A binder to this site on the thioesterase domain-containing protein from Aquisalinus has to satisfy two kinds of chemistry at once. Methionine, tryptophan and other nonpolar side chains lie among glycine-rich stretches, serines and charged groups, so covering the greasy surface also takes water away from groups that need hydrogen bonds.

Target sequence: MANSVPDLTPDALERIEKDIAGSGMSRWLNISATAENDGLSYRLGFAEGHIGNPVIRALHGGVISSFLESCARLELIARLSPGVHLRTTSVHTSYFRSSKAQDMLARISLQRVGRRFAFVEATGWQGEEDNVVARSAIGIRVIRSGEE

The starting design was a 94-residue minibinder that faced the site with a four-stranded sheet: MEEDKKMEIAKKLVEELGLEDLGVSIDVEKRIDEDSGYEWYDVTIYFSEALDDDARIFITFYDKGIRIVPPALFPDNDEFDKKRKKVLEEILKS

All structures and binding effects described here were predicted by computation, not measured. Each trial modified the best design so far, called the reference, and was compared with it.

The first trial put phenylalanine in place of binder Arg31, alanine in place of Pro71 and glycine in place of Ala72. The arginine had rested on target Tyr95, the proline had grazed Trp28, and the alanine had met Met25 and Trp28. In this binder, the substitutions were predicted to boost binding, and all three entered the reference. The phenylalanine covered target Gly61 and Tyr95, while the new alanine took over the packing on Met25 and Trp28. Binder Asp54 also gained a hydrogen bond to target Ser23. A better local fit was plausible, though no single substitution could be credited.

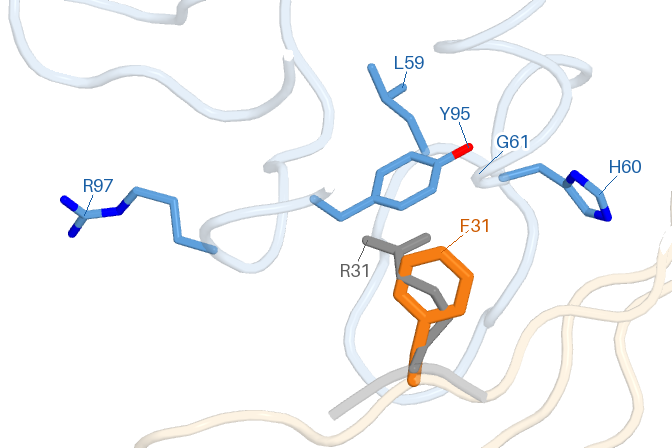
Phenylalanine (orange) in place of binder Arg31 (gray), with target residues including Gly61 and Tyr95 in blue. Throughout, dashed lines are the polar contacts of just the one model drawn; the text follows the consensus of the predictions, so the two can differ.

The second trial put tyrosine in place of binder Thr60, which touched target Gly52 and Asn53, and methionine in place of Ala71, which lay against target Met25 and Trp28. Compared with the reference, this binder showed a large loss of predicted affinity. The tyrosine bonded to the backbone of target Gly49 instead of Gly52. The methionine kept the alanine's partners, but binder Asp54 left target Ser23. Either larger side chain may have crowded the interface.

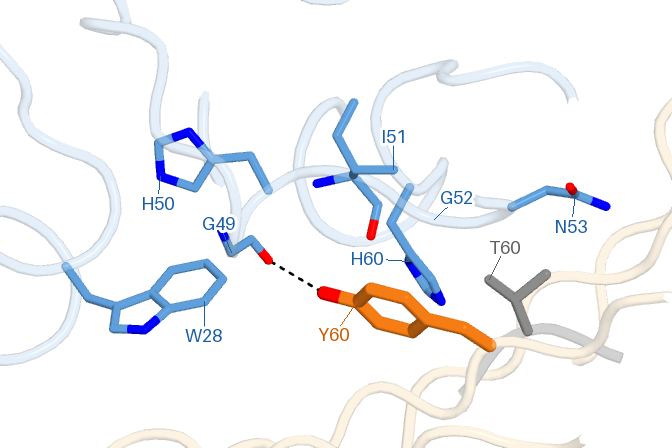
Tyrosine in place of binder Thr60, with target Gly49, Ile51, Gly52, Asn53 and His60.

Next came serine in place of binder Asp54, tyrosine in place of Arg56 and aspartate in place of Ile59. The original aspartate had hydrogen-bonded to target Ser23 and the backbone of Gly24 and Met25, the arginine had engaged Ser66 and Glu69, and the isoleucine's backbone had bonded to His60. For predicted binding, the combination was harmful. The backbone bond to target His60 survived, but the serine made none of the aspartate's bonds and the tyrosine reduced the Glu69 salt bridge to a hydrogen bond. Weaker polar anchoring was a likely cause.

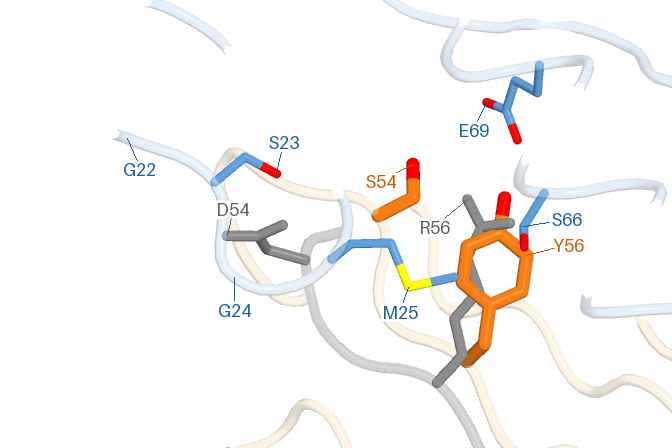
Tyrosine in place of binder Arg56 and serine in place of Asp54, with target Ser23, Met25, Ser66 and Glu69.

The fourth trial used tyrosine in place of binder Trp40, arginine in place of Tyr62 and glutamine in place of Arg67. Together the original residues had held the target loop from Ile51 to Ile56. Predicted affinity went sharply down. The new tyrosine turned toward target His60, Gly61 and Gly62, the arginine bonded to the Gly52 backbone, and the glutamine made only faint contact. Binder Tyr38 also left the loop, suggesting that uncovering its nonpolar surface was costly.

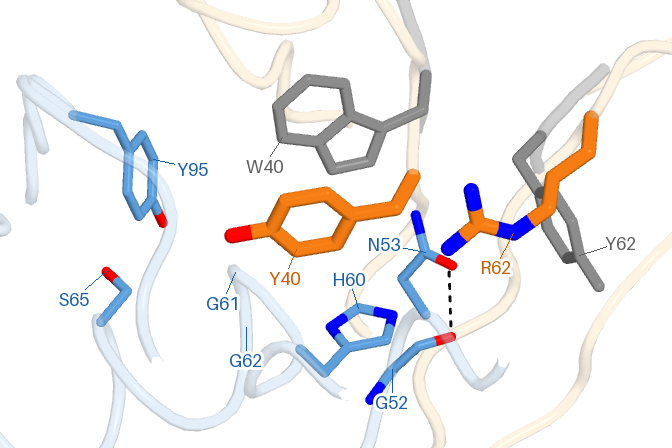
Tyrosine in place of binder Trp40 and arginine in place of Tyr62, with the old binder overlaid on the new pose near target Gly52, Asn53 and His60.

The fifth trial paired serine in place of binder Asp54, the partner of target Ser23, with methionine in place of Phe58, whose ring sat among target Met25, Trp28, His60, Gly62 and Val63. In this binder, the pair was predicted to reduce binding greatly. The methionine retained only target His60 and Gly62, the serine bonded to Glu69, and the binder shifted, losing contacts with Tyr95. Loosening two anchors together probably allowed the movement.

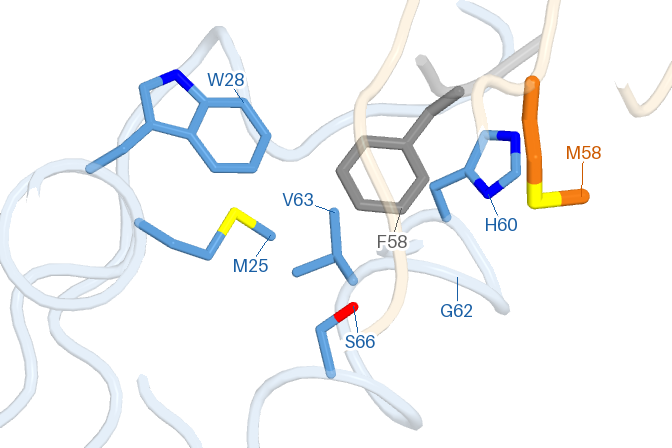
Methionine in place of binder Phe58, with target Met25, Trp28, His60, Gly62 and Val63.

The sixth trial restored arginine in place of binder Phe31, which covered target Gly61 and Tyr95, and put isoleucine in place of Ala55, which grazed target Met25. Predicted affinity was about the same as for the reference, which was retained. The arginine still lay on target Tyr95, and the isoleucine added no firm contact. This hinted that the first trial's gain owed more to binder positions 71 and 72.

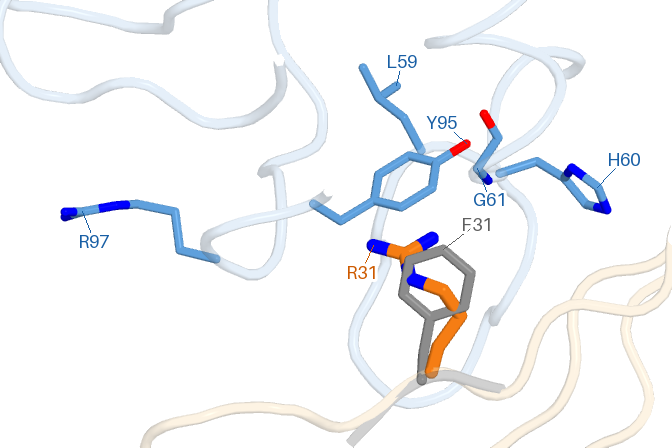
Arginine in place of binder Phe31, with target Gly61, Tyr95 and Arg97.

The seventh trial combined glutamate in place of binder Phe31, glutamate in place of Asp54 and methionine in place of Gly72. The ring had rested on target Tyr95, the aspartate had bonded along Ser23 to Met25, and the glycine had skimmed Gly24, Met25 and Trp28. The set was harmful to modelled binding. Binder Glu31 made little contact and Glu54 lacked the bond to the target Gly24 backbone, losses that Met72 apparently could not offset by packing on target Gly24 and Met25.

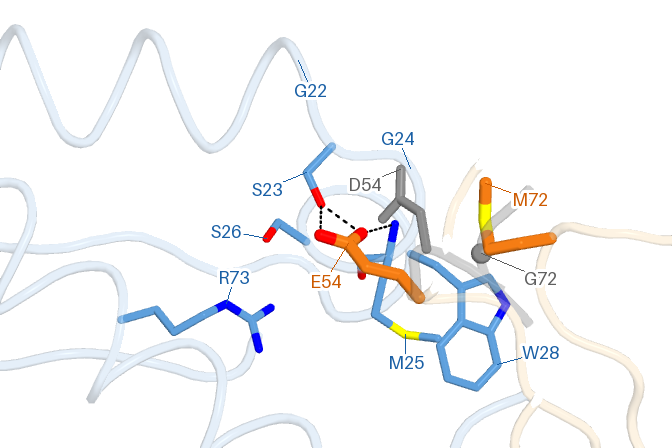
Glutamate in place of binder Asp54 and methionine in place of Gly72, with target Ser23, Gly24, Met25 and Trp28.

Valine in place of binder Ala55, glycine in place of Phe58 and alanine in place of Pro70 followed. The phenylalanine had filled the space beside target Met25 and Trp28, while the other two only brushed that patch. Predicted affinity went down. The glycine scarcely reached target His60, and neither companion made a firm contact. Removing the ring was the likeliest cause, although binder Asp54 also lost some packing.

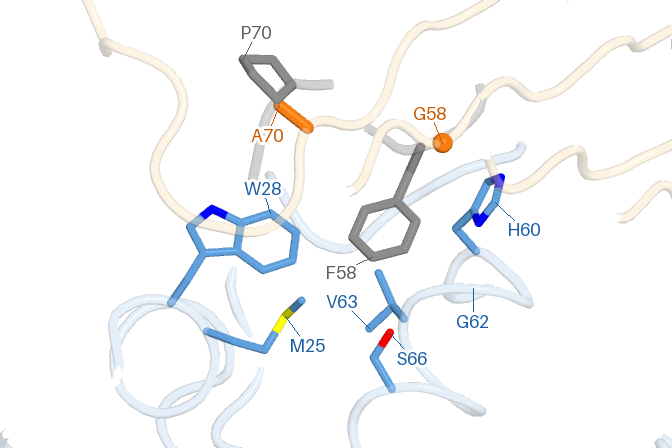
Glycine in place of binder Phe58 and alanine in place of Pro70, with target Met25, Trp28, His60 and Val63.

The ninth trial put valine in place of binder Glu34, tryptophan in place of Asp54 and glutamate in place of Arg56, whose target partners had included Arg97, Ser23 and Glu69, respectively. These substitutions were predicted to reduce binding. The valine had no lasting contact, and the tryptophan lay on target Met25 without hydrogen bonds. The glutamate still bonded to target Ser66 but could not form a salt bridge with Glu69. Nonpolar bulk seemed a poor exchange for the polar contacts.

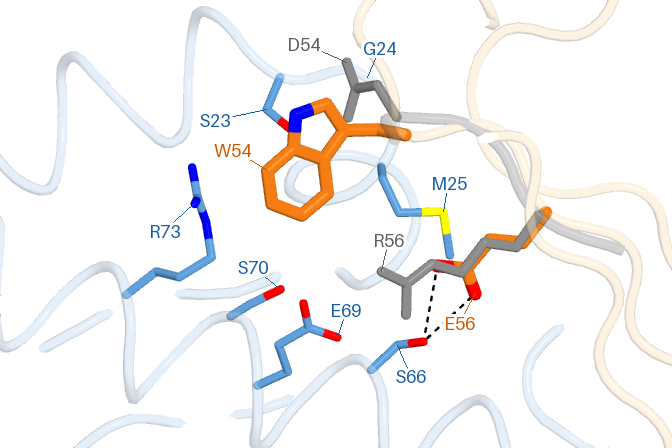
Tryptophan in place of binder Asp54 and glutamate in place of Arg56, with target Ser23, Met25, Ser66 and Glu69.

The tenth trial used tryptophan in place of binder Asp42, which touched target His60 and bonded to the Gly61 backbone, and serine in place of Gly72, which skimmed target Gly24. Against the reference, this binder showed a large loss of computed affinity. The tryptophan spread over target His60, Gly61 and Tyr95, and the serine met Gly24, but the backbone bond was gone. Covering a polar group while removing its partner may have outweighed the added packing.

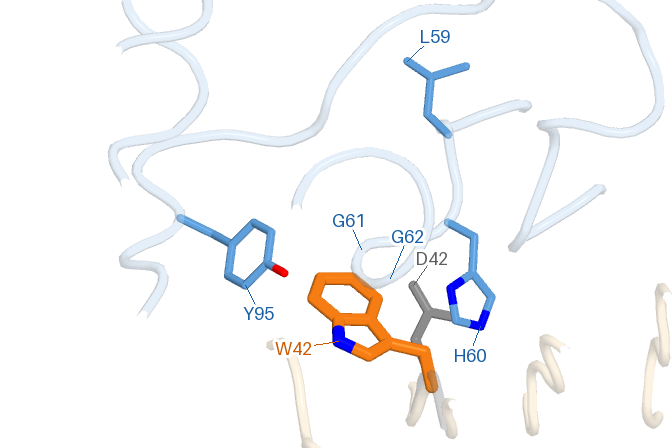
Tryptophan in place of binder Asp42, with target His60, Gly61 and Tyr95.

The eleventh trial put glutamate in place of binder Asp4 and methionine in place of Arg84, both helix residues with no persistent target contact. For predicted binding, the pair was beneficial, and it was carried into the new reference. Neither new side chain engaged the target. Binder Arg67 gained packing on target Ile51, but the contacts did not really explain the improvement.

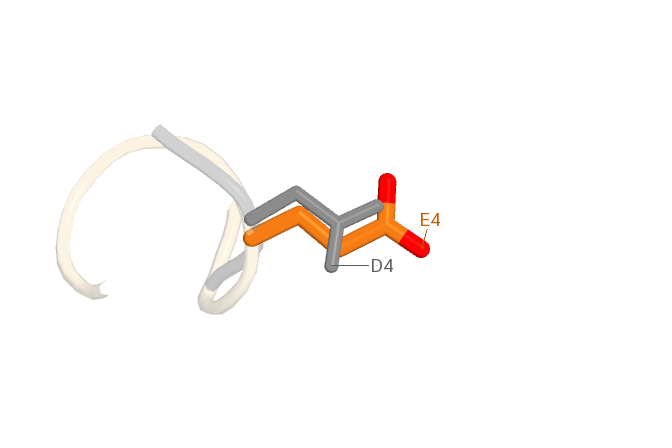
Glutamate in place of binder Asp4, with no target residue near enough to draw.

The twelfth trial put phenylalanine in place of binder Arg67, which bonded to the backbone of target Glu48 and Ile51, and serine in place of Ala71, which met target Met25 and Trp28. Predicted affinity fell. The ring lay on target Gly52 and Pro54 but could not replace the hydrogen bonds, and the more polar serine only grazed Trp28. Either loss could have contributed.

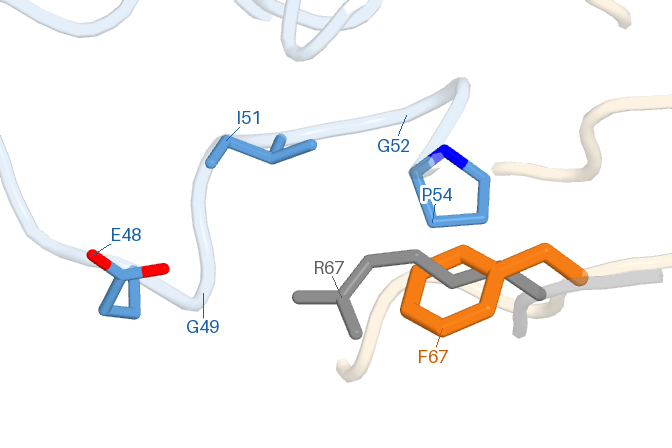
Phenylalanine in place of binder Arg67, with target Glu48, Ile51, Gly52 and Pro54.

Tyrosine in place of binder Arg56 was then paired with asparagine in place of Phe58. Both original residues had touched target Met25, with the arginine also bonding to Ser66 and Glu69 and the ring reaching Trp28 and Val63. In this binder, the pair was expected to reduce binding greatly. The tyrosine made neither polar bond, and the asparagine reached only target His60 and Gly62. Charge pairing and nonpolar burial probably suffered together.

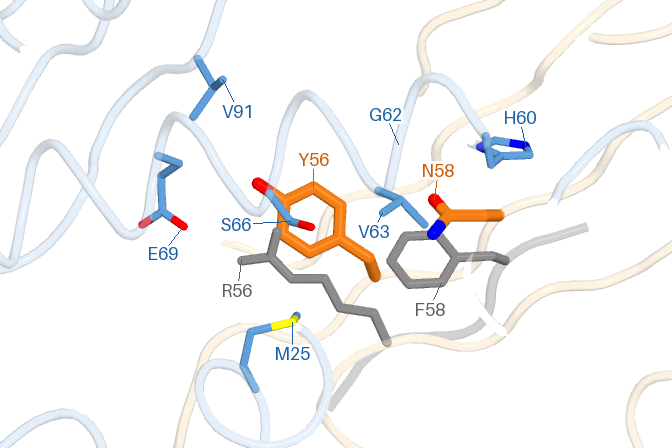
Asparagine in place of binder Phe58 and tyrosine in place of Arg56, with target Met25, His60, Ser66 and Glu69.

The fourteenth trial combined isoleucine in place of binder Phe31, glutamine in place of Trp40 and alanine in place of Gly72. The phenylalanine had covered target Gly61 and Tyr95, the tryptophan had lain on Asn53 and Ile56, and the glycine had made only light contact. Relative to the reference, the predicted loss of affinity was large. The isoleucine kept target Tyr95, and the alanine met Gly24 and Met25. The glutamine bonded to target Asn53 but left Ile56, and binder Tyr38 lost target Val55, again suggesting that this loop favored broad nonpolar cover.

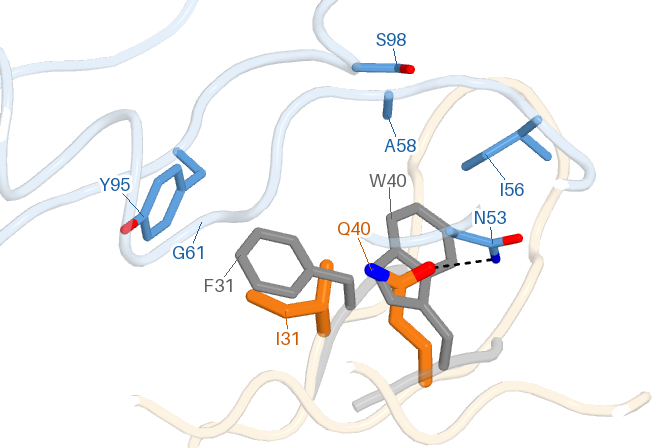
Glutamine in place of binder Trp40 and isoleucine in place of Phe31, with target Asn53, Ile56, Gly61 and Tyr95.

The fifteenth trial put glutamine in place of binder Glu34, leucine in place of Tyr38 and tyrosine in place of Phe58. These had contacted target Arg97 and Ser98, Val55 and Ile56, and the patch around Trp28, respectively. For predicted binding, the set was essentially inconsequential, and the reference stood. The new tyrosine kept all the phenylalanine's partners and bonded to target Ser66, while the other two residues largely disengaged. Either those outer contacts mattered little or the new bond compensated.

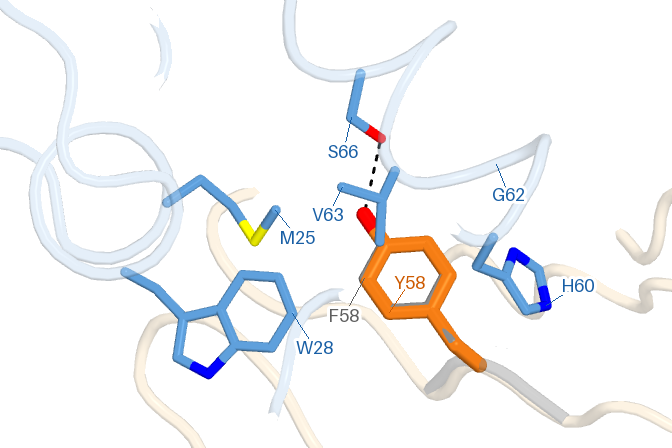
Tyrosine in place of binder Phe58, with target Met25, Trp28, His60, Val63 and Ser66.

The sixteenth trial used glutamate in place of binder Asp42, the partner of target His60 and Gly61, and aspartate in place of Ala71, beside target Met25 and Trp28. Computed affinity went down. The glutamate preserved the old contacts, whereas the new aspartate lost target Met25, and binder Asp54 lost its bond to target Ser23. A charge on the nonpolar patch was a plausible cause, though the longer glutamate could also have strained the fit.

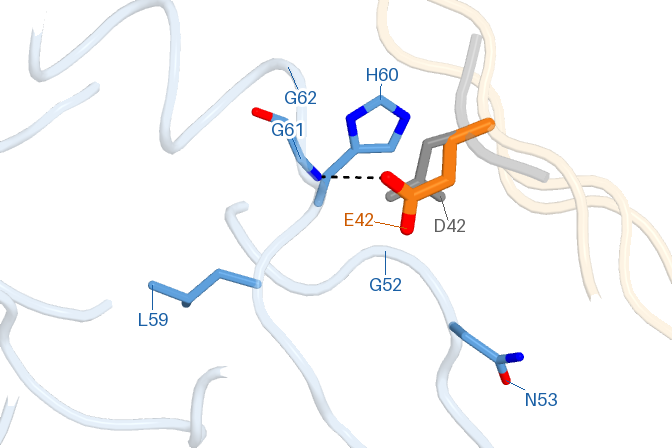
Glutamate in place of binder Asp42, with target His60, Gly61 and Gly62.

The seventeenth trial put serine in place of binder Ile32, which grazed target Ser98, and tyrosine in place of Asp54, which bonded along target Ser23 to Met25. The pair was predicted to reduce binding greatly. The serine made no stable contact, the tyrosine kept only packing on target Met25, and the binder moved on the site. The aspartate had probably helped fix the pose by capping backbone amides at the start of a target helix.

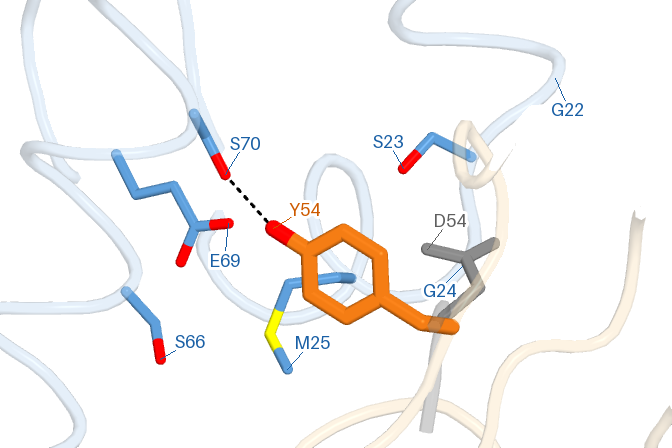
Tyrosine in place of binder Asp54, with target Ser23, Gly24, Met25 and Glu69.

The best design overall came from the eleventh trial and was predicted to bind far better than the start. It carried Glu4, Phe31, Ala71, Gly72 and Met84.

Final sequence: MEEEKKMEIAKKLVEELGLEDLGVSIDVEKFIDEDSGYEWYDVTIYFSEALDDDARIFITFYDKGIRIVPAGLFPDNDEFDKKMKKVLEEILKS

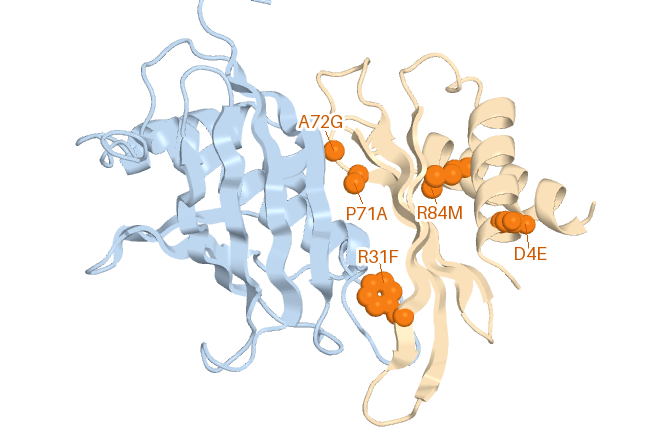
The final complex, with the target in pale blue, the binder in pale orange and side chains that differ from the start as orange spheres.

Because every trial combined substitutions, preferences at single positions remained inferences. The predictions favored phenylalanine or tyrosine at binder position 58, against target Met25, Trp28 and Val63, with small alanine and glycine at binder positions 71 and 72. They favored broad aromatic cover from binder Trp40 and Tyr62 over the target loop from Asn53 to Ile56, with compact binder Thr60 alongside.

The favored polar anchors were short carboxylates at binder positions 54 and 42, both bonding to target backbone, and arginines at 56 and 67, the first paired with target Glu69 and the second with the backbone of Glu48 and Ile51. Binder positions 34 and 38 appeared more tolerant, and position 31 accepted phenylalanine or arginine. The predictions disfavored designs that removed the ring at 58, shrank Trp40, put bulk or polarity at 71, or traded a polar anchor for a large aromatic side chain.